Side-chain recognition in a minibinder for adenine phosphoribosyltransferase

The target is adenine phosphoribosyltransferase: MDQKNKCNLDLKSRIRRIPEFKGVVFWDITPLLKESQCFKDCIKRLADHYREKSIDVIVSNEARGFIVGAALAYELGVGFIPIRKKGKLPYTCIDLTYKKEYECDTIEIHEDAIEKNQKVLLIDDLLATGGTIKANIDLVEKLGGEVVGIGFLIELDYLDGRKNIGDKYDIFSLIHYKNTDL

The starting binder is: DEIEEIVEFIAERFDLSEEQIEELREFLKENPDGEFKVMVIPLEDGDSLLLVVHANEDGEIESLQLFVQ

All structures and shifts in binding described here are computed predictions, not measurements.

Step 1. The binder's third strand takes F to W at position 67 and V to L at position 68. F67 rests on target W27, L126 and L156, and V68 on target F26. Compared with the starting design, the pair is predicted to enhance affinity greatly, and both changes are kept. The old contacts persist, while W67 also reaches target I154 and Y177, and L68 target R64. The larger side chains probably bury more nonpolar surface, though their contributions cannot be separated.

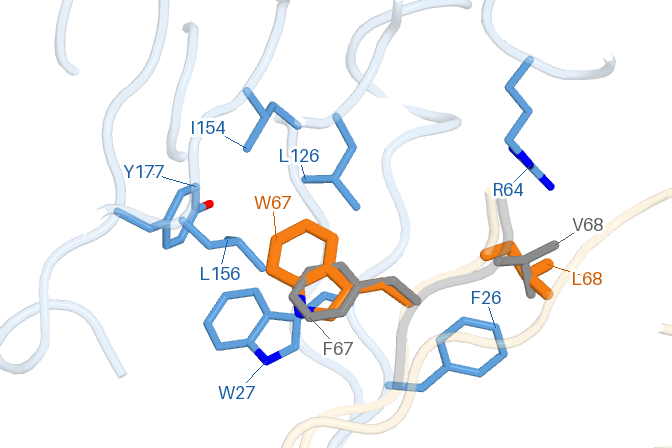
F to W at 67 and V to L at 68, old side chains gray and new orange, with target F26, W27, R64, I154 and Y177 in blue. In every panel, a dashed line is a polar contact in that particular model; the text follows the consensus of the predictions, so the two can differ.

Step 2. The changes are P to K at position 42 and W to L at position 67. P42 touches target E103, while W67 fills its hydrophobic site. Against the best design so far, predicted binding is judged worse, and the variant is dropped. K42 gains a salt bridge to target D105 and a hydrogen bond to the backbone of C104, but L67 retains only target W27 and L126. The lost packing appears to outweigh the polar gains.

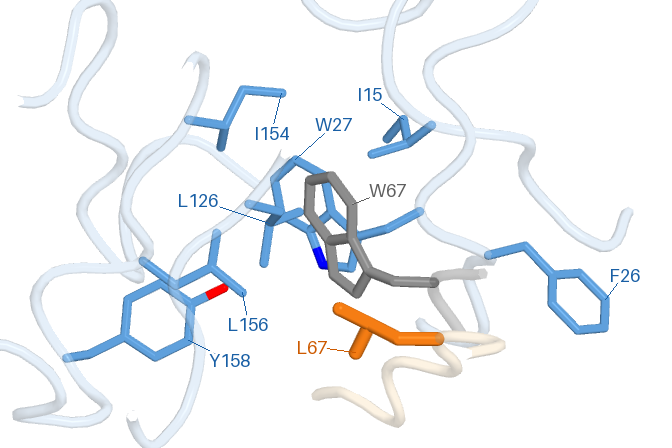
W to L at 67, among target W27, L126, I154 and L156.

Step 3. L to P at position 50 accompanies W to L at position 67. L50 lies against target A128, and W67 spans the site from target W27 to Y177. The computed result is much weaker binding, so neither is kept. P50 has no steady target contact, and L67 misses target I154 and Y177. Proline, lacking a backbone NH, may compound that loss by disturbing the second strand.

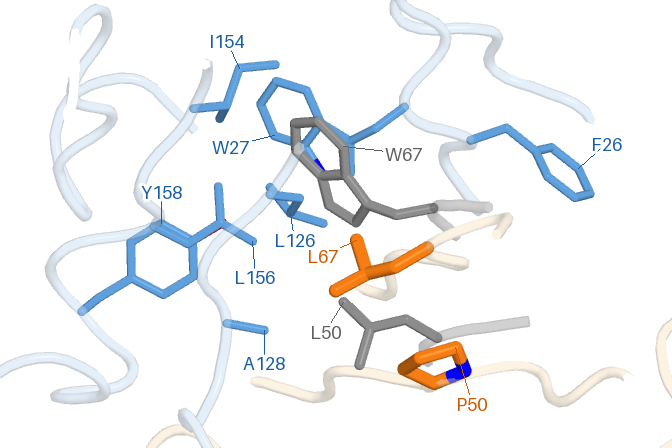
L to P at 50 and W to L at 67, with target W27, L126 and A128.

Step 4. The binder takes E to V at position 23 and L to N at position 66. E23 grazes target Y102, while L66 covers target V24 and F26 and pairs its backbone with V25 and W27. According to the prediction, the binder becomes far worse at holding the target, and the pair is discarded. No reliable bound arrangement emerges. A polar amide on the hydrophobic face of the paired strands is the likelier cause, although it is not tested alone.

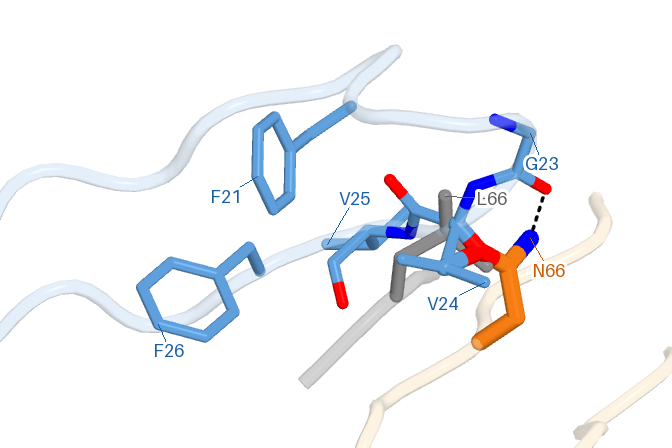
L to N at 66, beside target V24, V25 and F26.

Step 5. Next come F to V at position 36 and L to P at position 64. F36 contacts target Y158, L159, N179 and L182; L64 touches target V24 and forms backbone hydrogen bonds with G23 and V25. Benchmarked against the best design so far, the variant ranks about equally for predicted binding and is not adopted. V36 scarcely reaches its neighbours, and P64 loses the G23 bond. New contacts, including binder I6 with target K22 and binder H54 with target L182, may compensate.

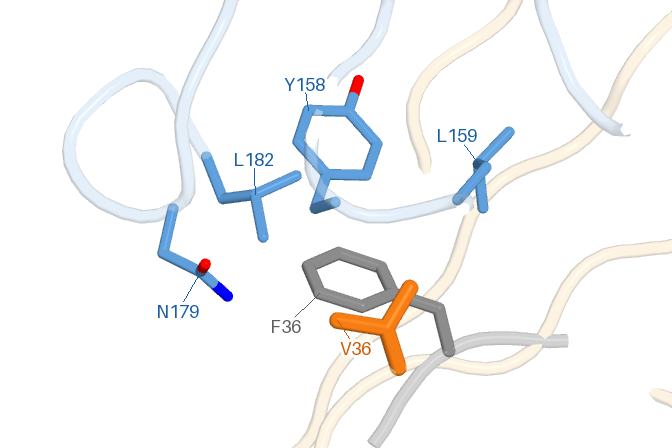
F to V at 36, facing target Y158, L159, N179 and L182.

Step 6. The first helix takes E to W at position 5 and F to R at position 9. Both old residues touch target F21; E5 also forms a salt bridge with target K22, and F9 meets target E20. The pair is predicted to reduce affinity and is set aside. W5 keeps only F21, and R9 merely brushes E20. Losing the salt bridge and the aromatic packing together plausibly explains the decline.

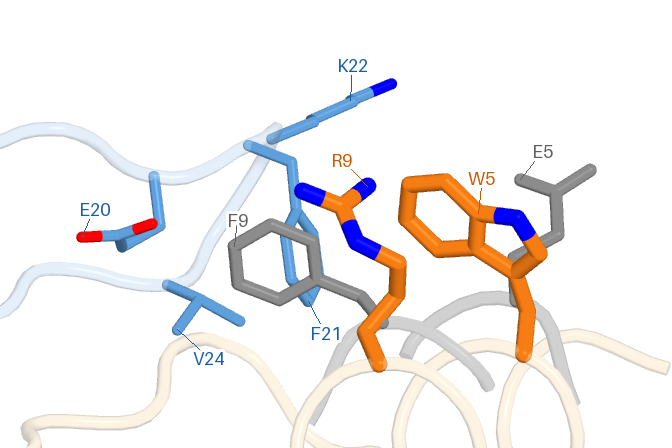
E to W at 5 and F to R at 9, near target E20, F21 and K22.

Step 7. F to R at position 27 is paired with E to F at position 35. F27, in the second helix, leans on target Y102, and the loop residue E35 skims target N179. Modelled binding is judged worse, and neither change stays. R27 still contacts Y102 and adds a hydrogen bond, while F35 finds no steady partner. The tyrosine may prefer an aromatic neighbour, but the contacts do not settle the cause.

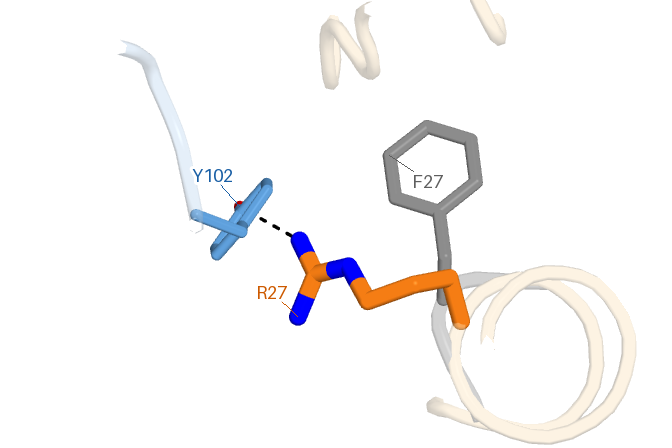
F to R at 27, beside target Y102.

Step 8. The third strand takes L to I at position 64 and Q to N at position 65. L64 lies along target G23 to V25; Q65 touches target W27, Y158 and L182, hydrogen bonding to Y158. The computation gives tighter binding, and both changes are carried forward. I64 keeps the same contacts, while N65 concentrates on W27 and hydrogen bonds to it. Isoleucine's preference for strands, the shorter amide's fit, or both may be responsible.

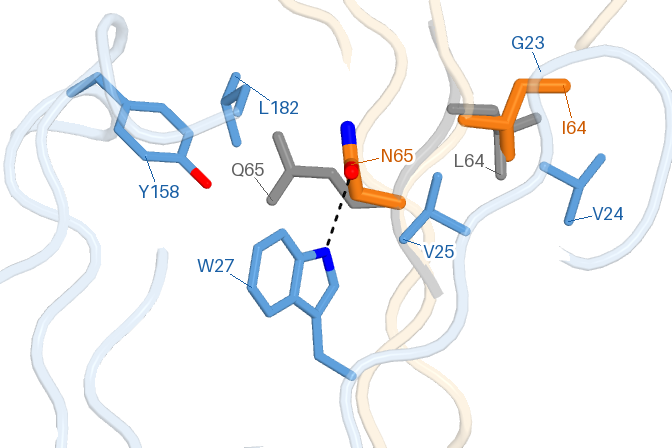
L to I at 64 and Q to N at 65, with target V24, W27 and Y158.

Step 9. The changes are E to D at position 35 and G to S at position 46. E35 just reaches target N179, and the G46 backbone hydrogen bonds to target K85. By prediction, the binder is no better or worse at holding the target, so the pair is left out. D35 has no lasting contact, and S46 bonds to target E62 instead. One polar contact seems to replace another.

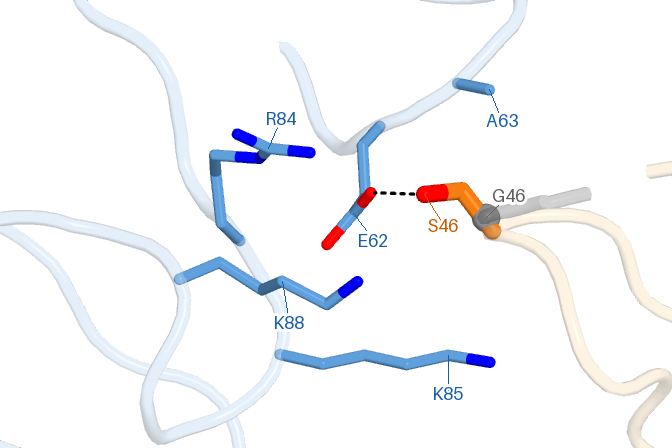
G to S at 46, near target E62 and K85.

Step 10. I to W at position 6 comes with L to F at position 68. I6 touches target F21 and V24, and L68 target F26 and R64. The variant ranks about level with the best design so far for computed binding and is not retained. W6 exchanges V24 for a hydrogen bond to the target K22 backbone; F68 leaves F26 but adds a backbone hydrogen bond to R64. Gains and losses apparently cancel.

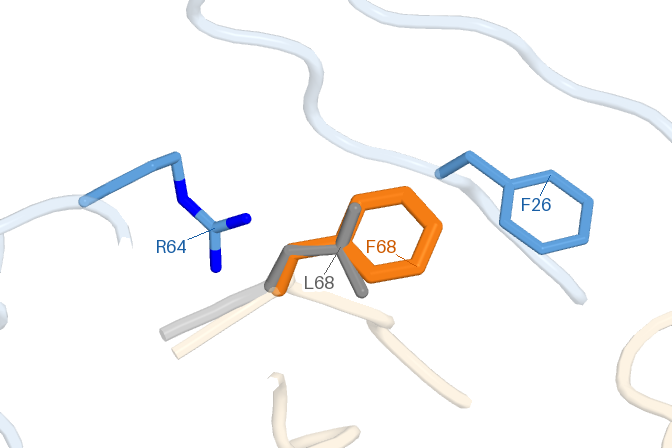
L to F at 68, with target F26 and R64.

Step 11. The binder takes E to R at position 30 and I to K at position 41. E30 hydrogen bonds to target Y102, while I41, in the first strand, has no regular target contact. The pair is predicted to reduce affinity sharply and is rejected. The binder cannot be placed with confidence, so its new contacts are unknown. One possibility is that I41 supports the binder's own fold, which a charge would disrupt.

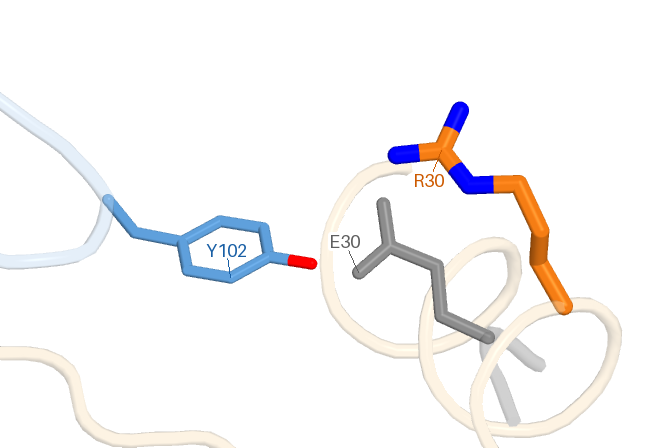
E to R at 30, near target Y102, with the variant overlaid on the earlier design's pose.

Step 12. F to L at position 14 joins I to V at position 64. F14 rests on target F26, and I64 on target V24. Against the best design so far, predicted binding is judged worse, and both are dropped. V64 preserves the contacts of isoleucine, but L14 hardly reaches F26, and binder L68 loses it too. Thinner packing around that target ring is a reasonable explanation.

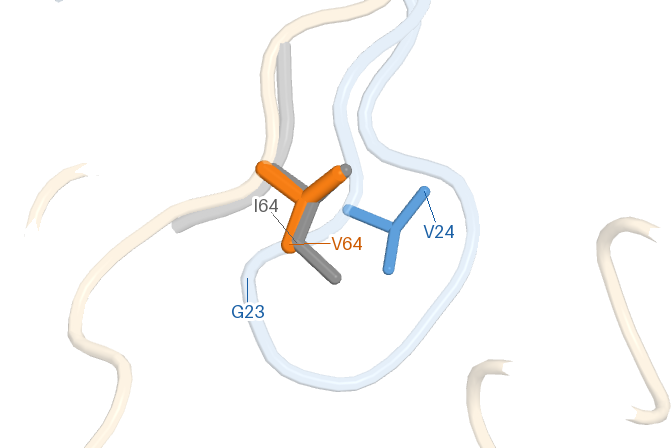
I to V at 64, beside target G23 and V24.

Step 13. The first helix takes F to E at position 9 and R to E at position 13. F9 lies against target E20 and F21, and R13 forms a salt bridge with E20. Weaker binding is computed, and the variant is discarded. E9 still touches F21, but both new carboxylates sit near that of E20. Repulsion in place of attraction probably accounts for the loss.

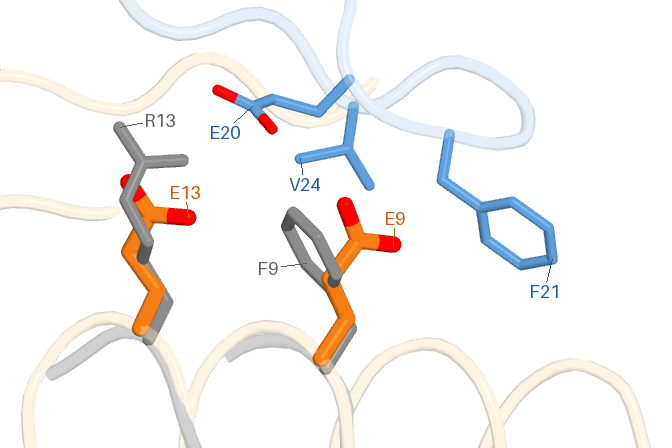
F to E at 9 and R to E at 13, facing target E20 and F21.

Step 14. The changes are F to K at position 9 and E to K at position 30. F9 contacts target E20 and F21, and E30 bonds to target Y102. According to the prediction, the binder holds the target about as well as before, and neither is adopted. K9 keeps F21, while K30 only grazes Y102. Lysine's methylene chain may partly replace the ring, and the hydrogen bond appears dispensable.

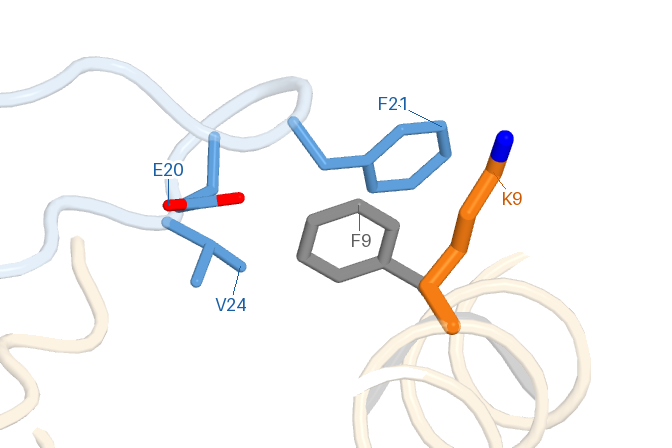
F to K at 9, with target E20, F21 and V24.

Step 15. F to D at position 27 accompanies L to H at position 66. F27 meets target Y102, and L66 target V24 and F26. Set against the best design so far, the variant ranks far lower for predicted binding and is dropped. The bound geometry is too uncertain to read. As in step 4, a polar residue at 66 is suspect, although losing the ring at 27 may contribute.

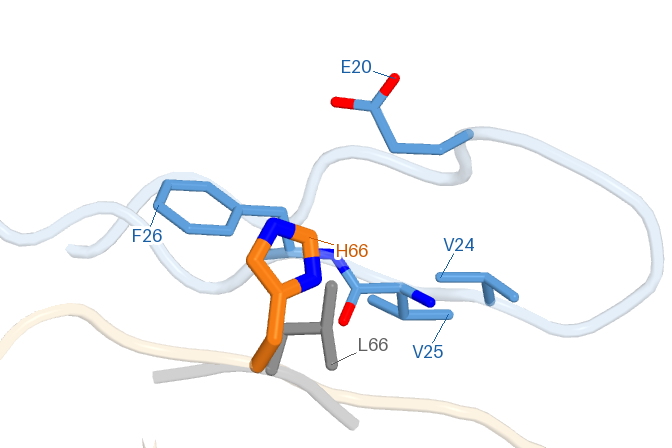
L to H at 66, near target V24 and F26, with the variant overlaid on the earlier design's pose.

Step 16. The binder takes H to D at position 54 and I to L at position 64. H54 has no persistent target contact, while I64 runs along target G23 to V25. The pair is predicted to reduce affinity and is not kept. Contacts at both positions are unchanged and do not explain the result, though it fits the possible preference for isoleucine in step 8.

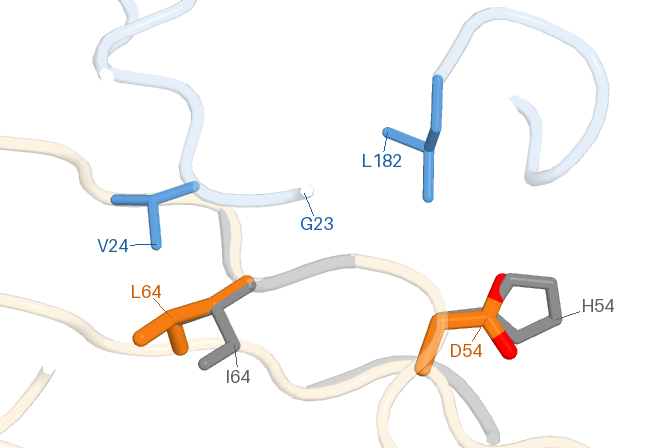
H to D at 54 and I to L at 64, with target G23, V24 and L182.

Step 17. D to E at position 47 comes with S to Q at position 63. D47 lightly touches target A63, R64 and K85, and binder S63 brushes target G23. Modelled binding is judged better than that of the best design so far, and both changes are kept. E47 rests on target A63 and forms a salt bridge with R64; Q63 hydrogen bonds to target R17 and lies against V25. The longer side chains seem to bring these partners within reach.

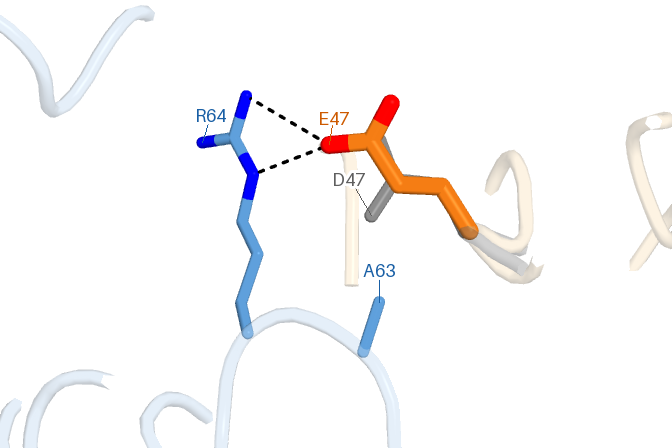
D to E at 47, beside target A63 and R64.

Step 18. The changes are E to D at position 26 and L to V at position 50. Binder E26 has no steady target partner, and L50 touches target A128. Computed binding is essentially unaltered, and the pair is not taken up. D26 remains unengaged and V50 still meets A128, suggesting that a smaller hydrophobic residue suited to a strand suffices.

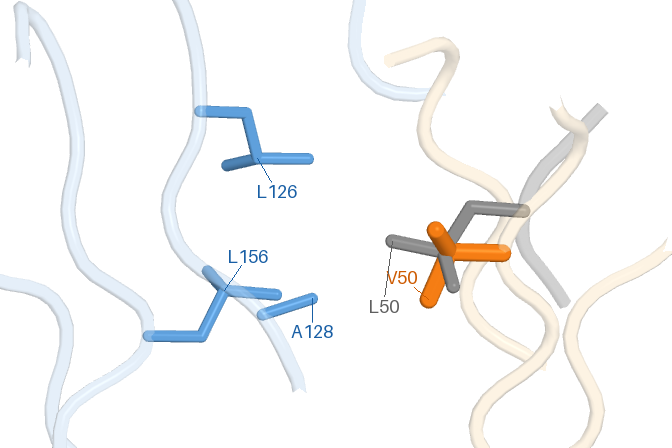
L to V at 50, with target L126, A128 and L156.

The best design overall comes from step 17 and includes the changes of steps 1 and 8. It carries E47, Q63, I64, N65, W67 and L68, and is predicted to bind far better than the start, with a confidently modelled interface.

Its sequence is: DEIEEIVEFIAERFDLSEEQIEELREFLKENPDGEFKVMVIPLEDGESLLLVVHANEDGEIEQINLWLQ

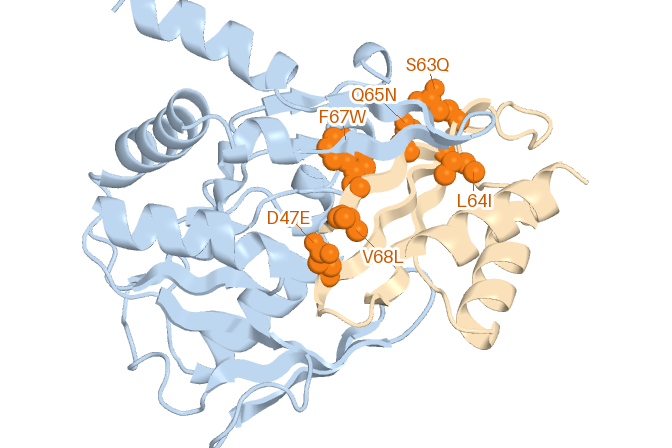
The final complex, with the target pale blue, the binder pale orange and side chains that differ from the start as orange spheres.

The predictions favor a binder strand that pairs, through positions 64 and 66, with the target backbone at G23, V25 and W27. Along it they favor isoleucine at 64, asparagine at 65 against target W27, leucines at 66 and 68 against target F26, and tryptophan at 67 in the hydrophobic site lined by target L126, I154, L156 and Y177. Because the changes come in pairs, each individual preference is an inference.

Around this core, the favored design sets aromatic residues at 14 and 27 against target F26 and Y102, and a hydrophobic residue at 50 against target A128. Its polar side chains are long enough to meet complementary partners: binder R13 with target E20, binder E47 with target R64, and binder Q63 with target R17. The predictions argue against polar residues at 66, leucine at 67, proline at 50, acidic residues facing target E20 and, less certainly, a charge at 41.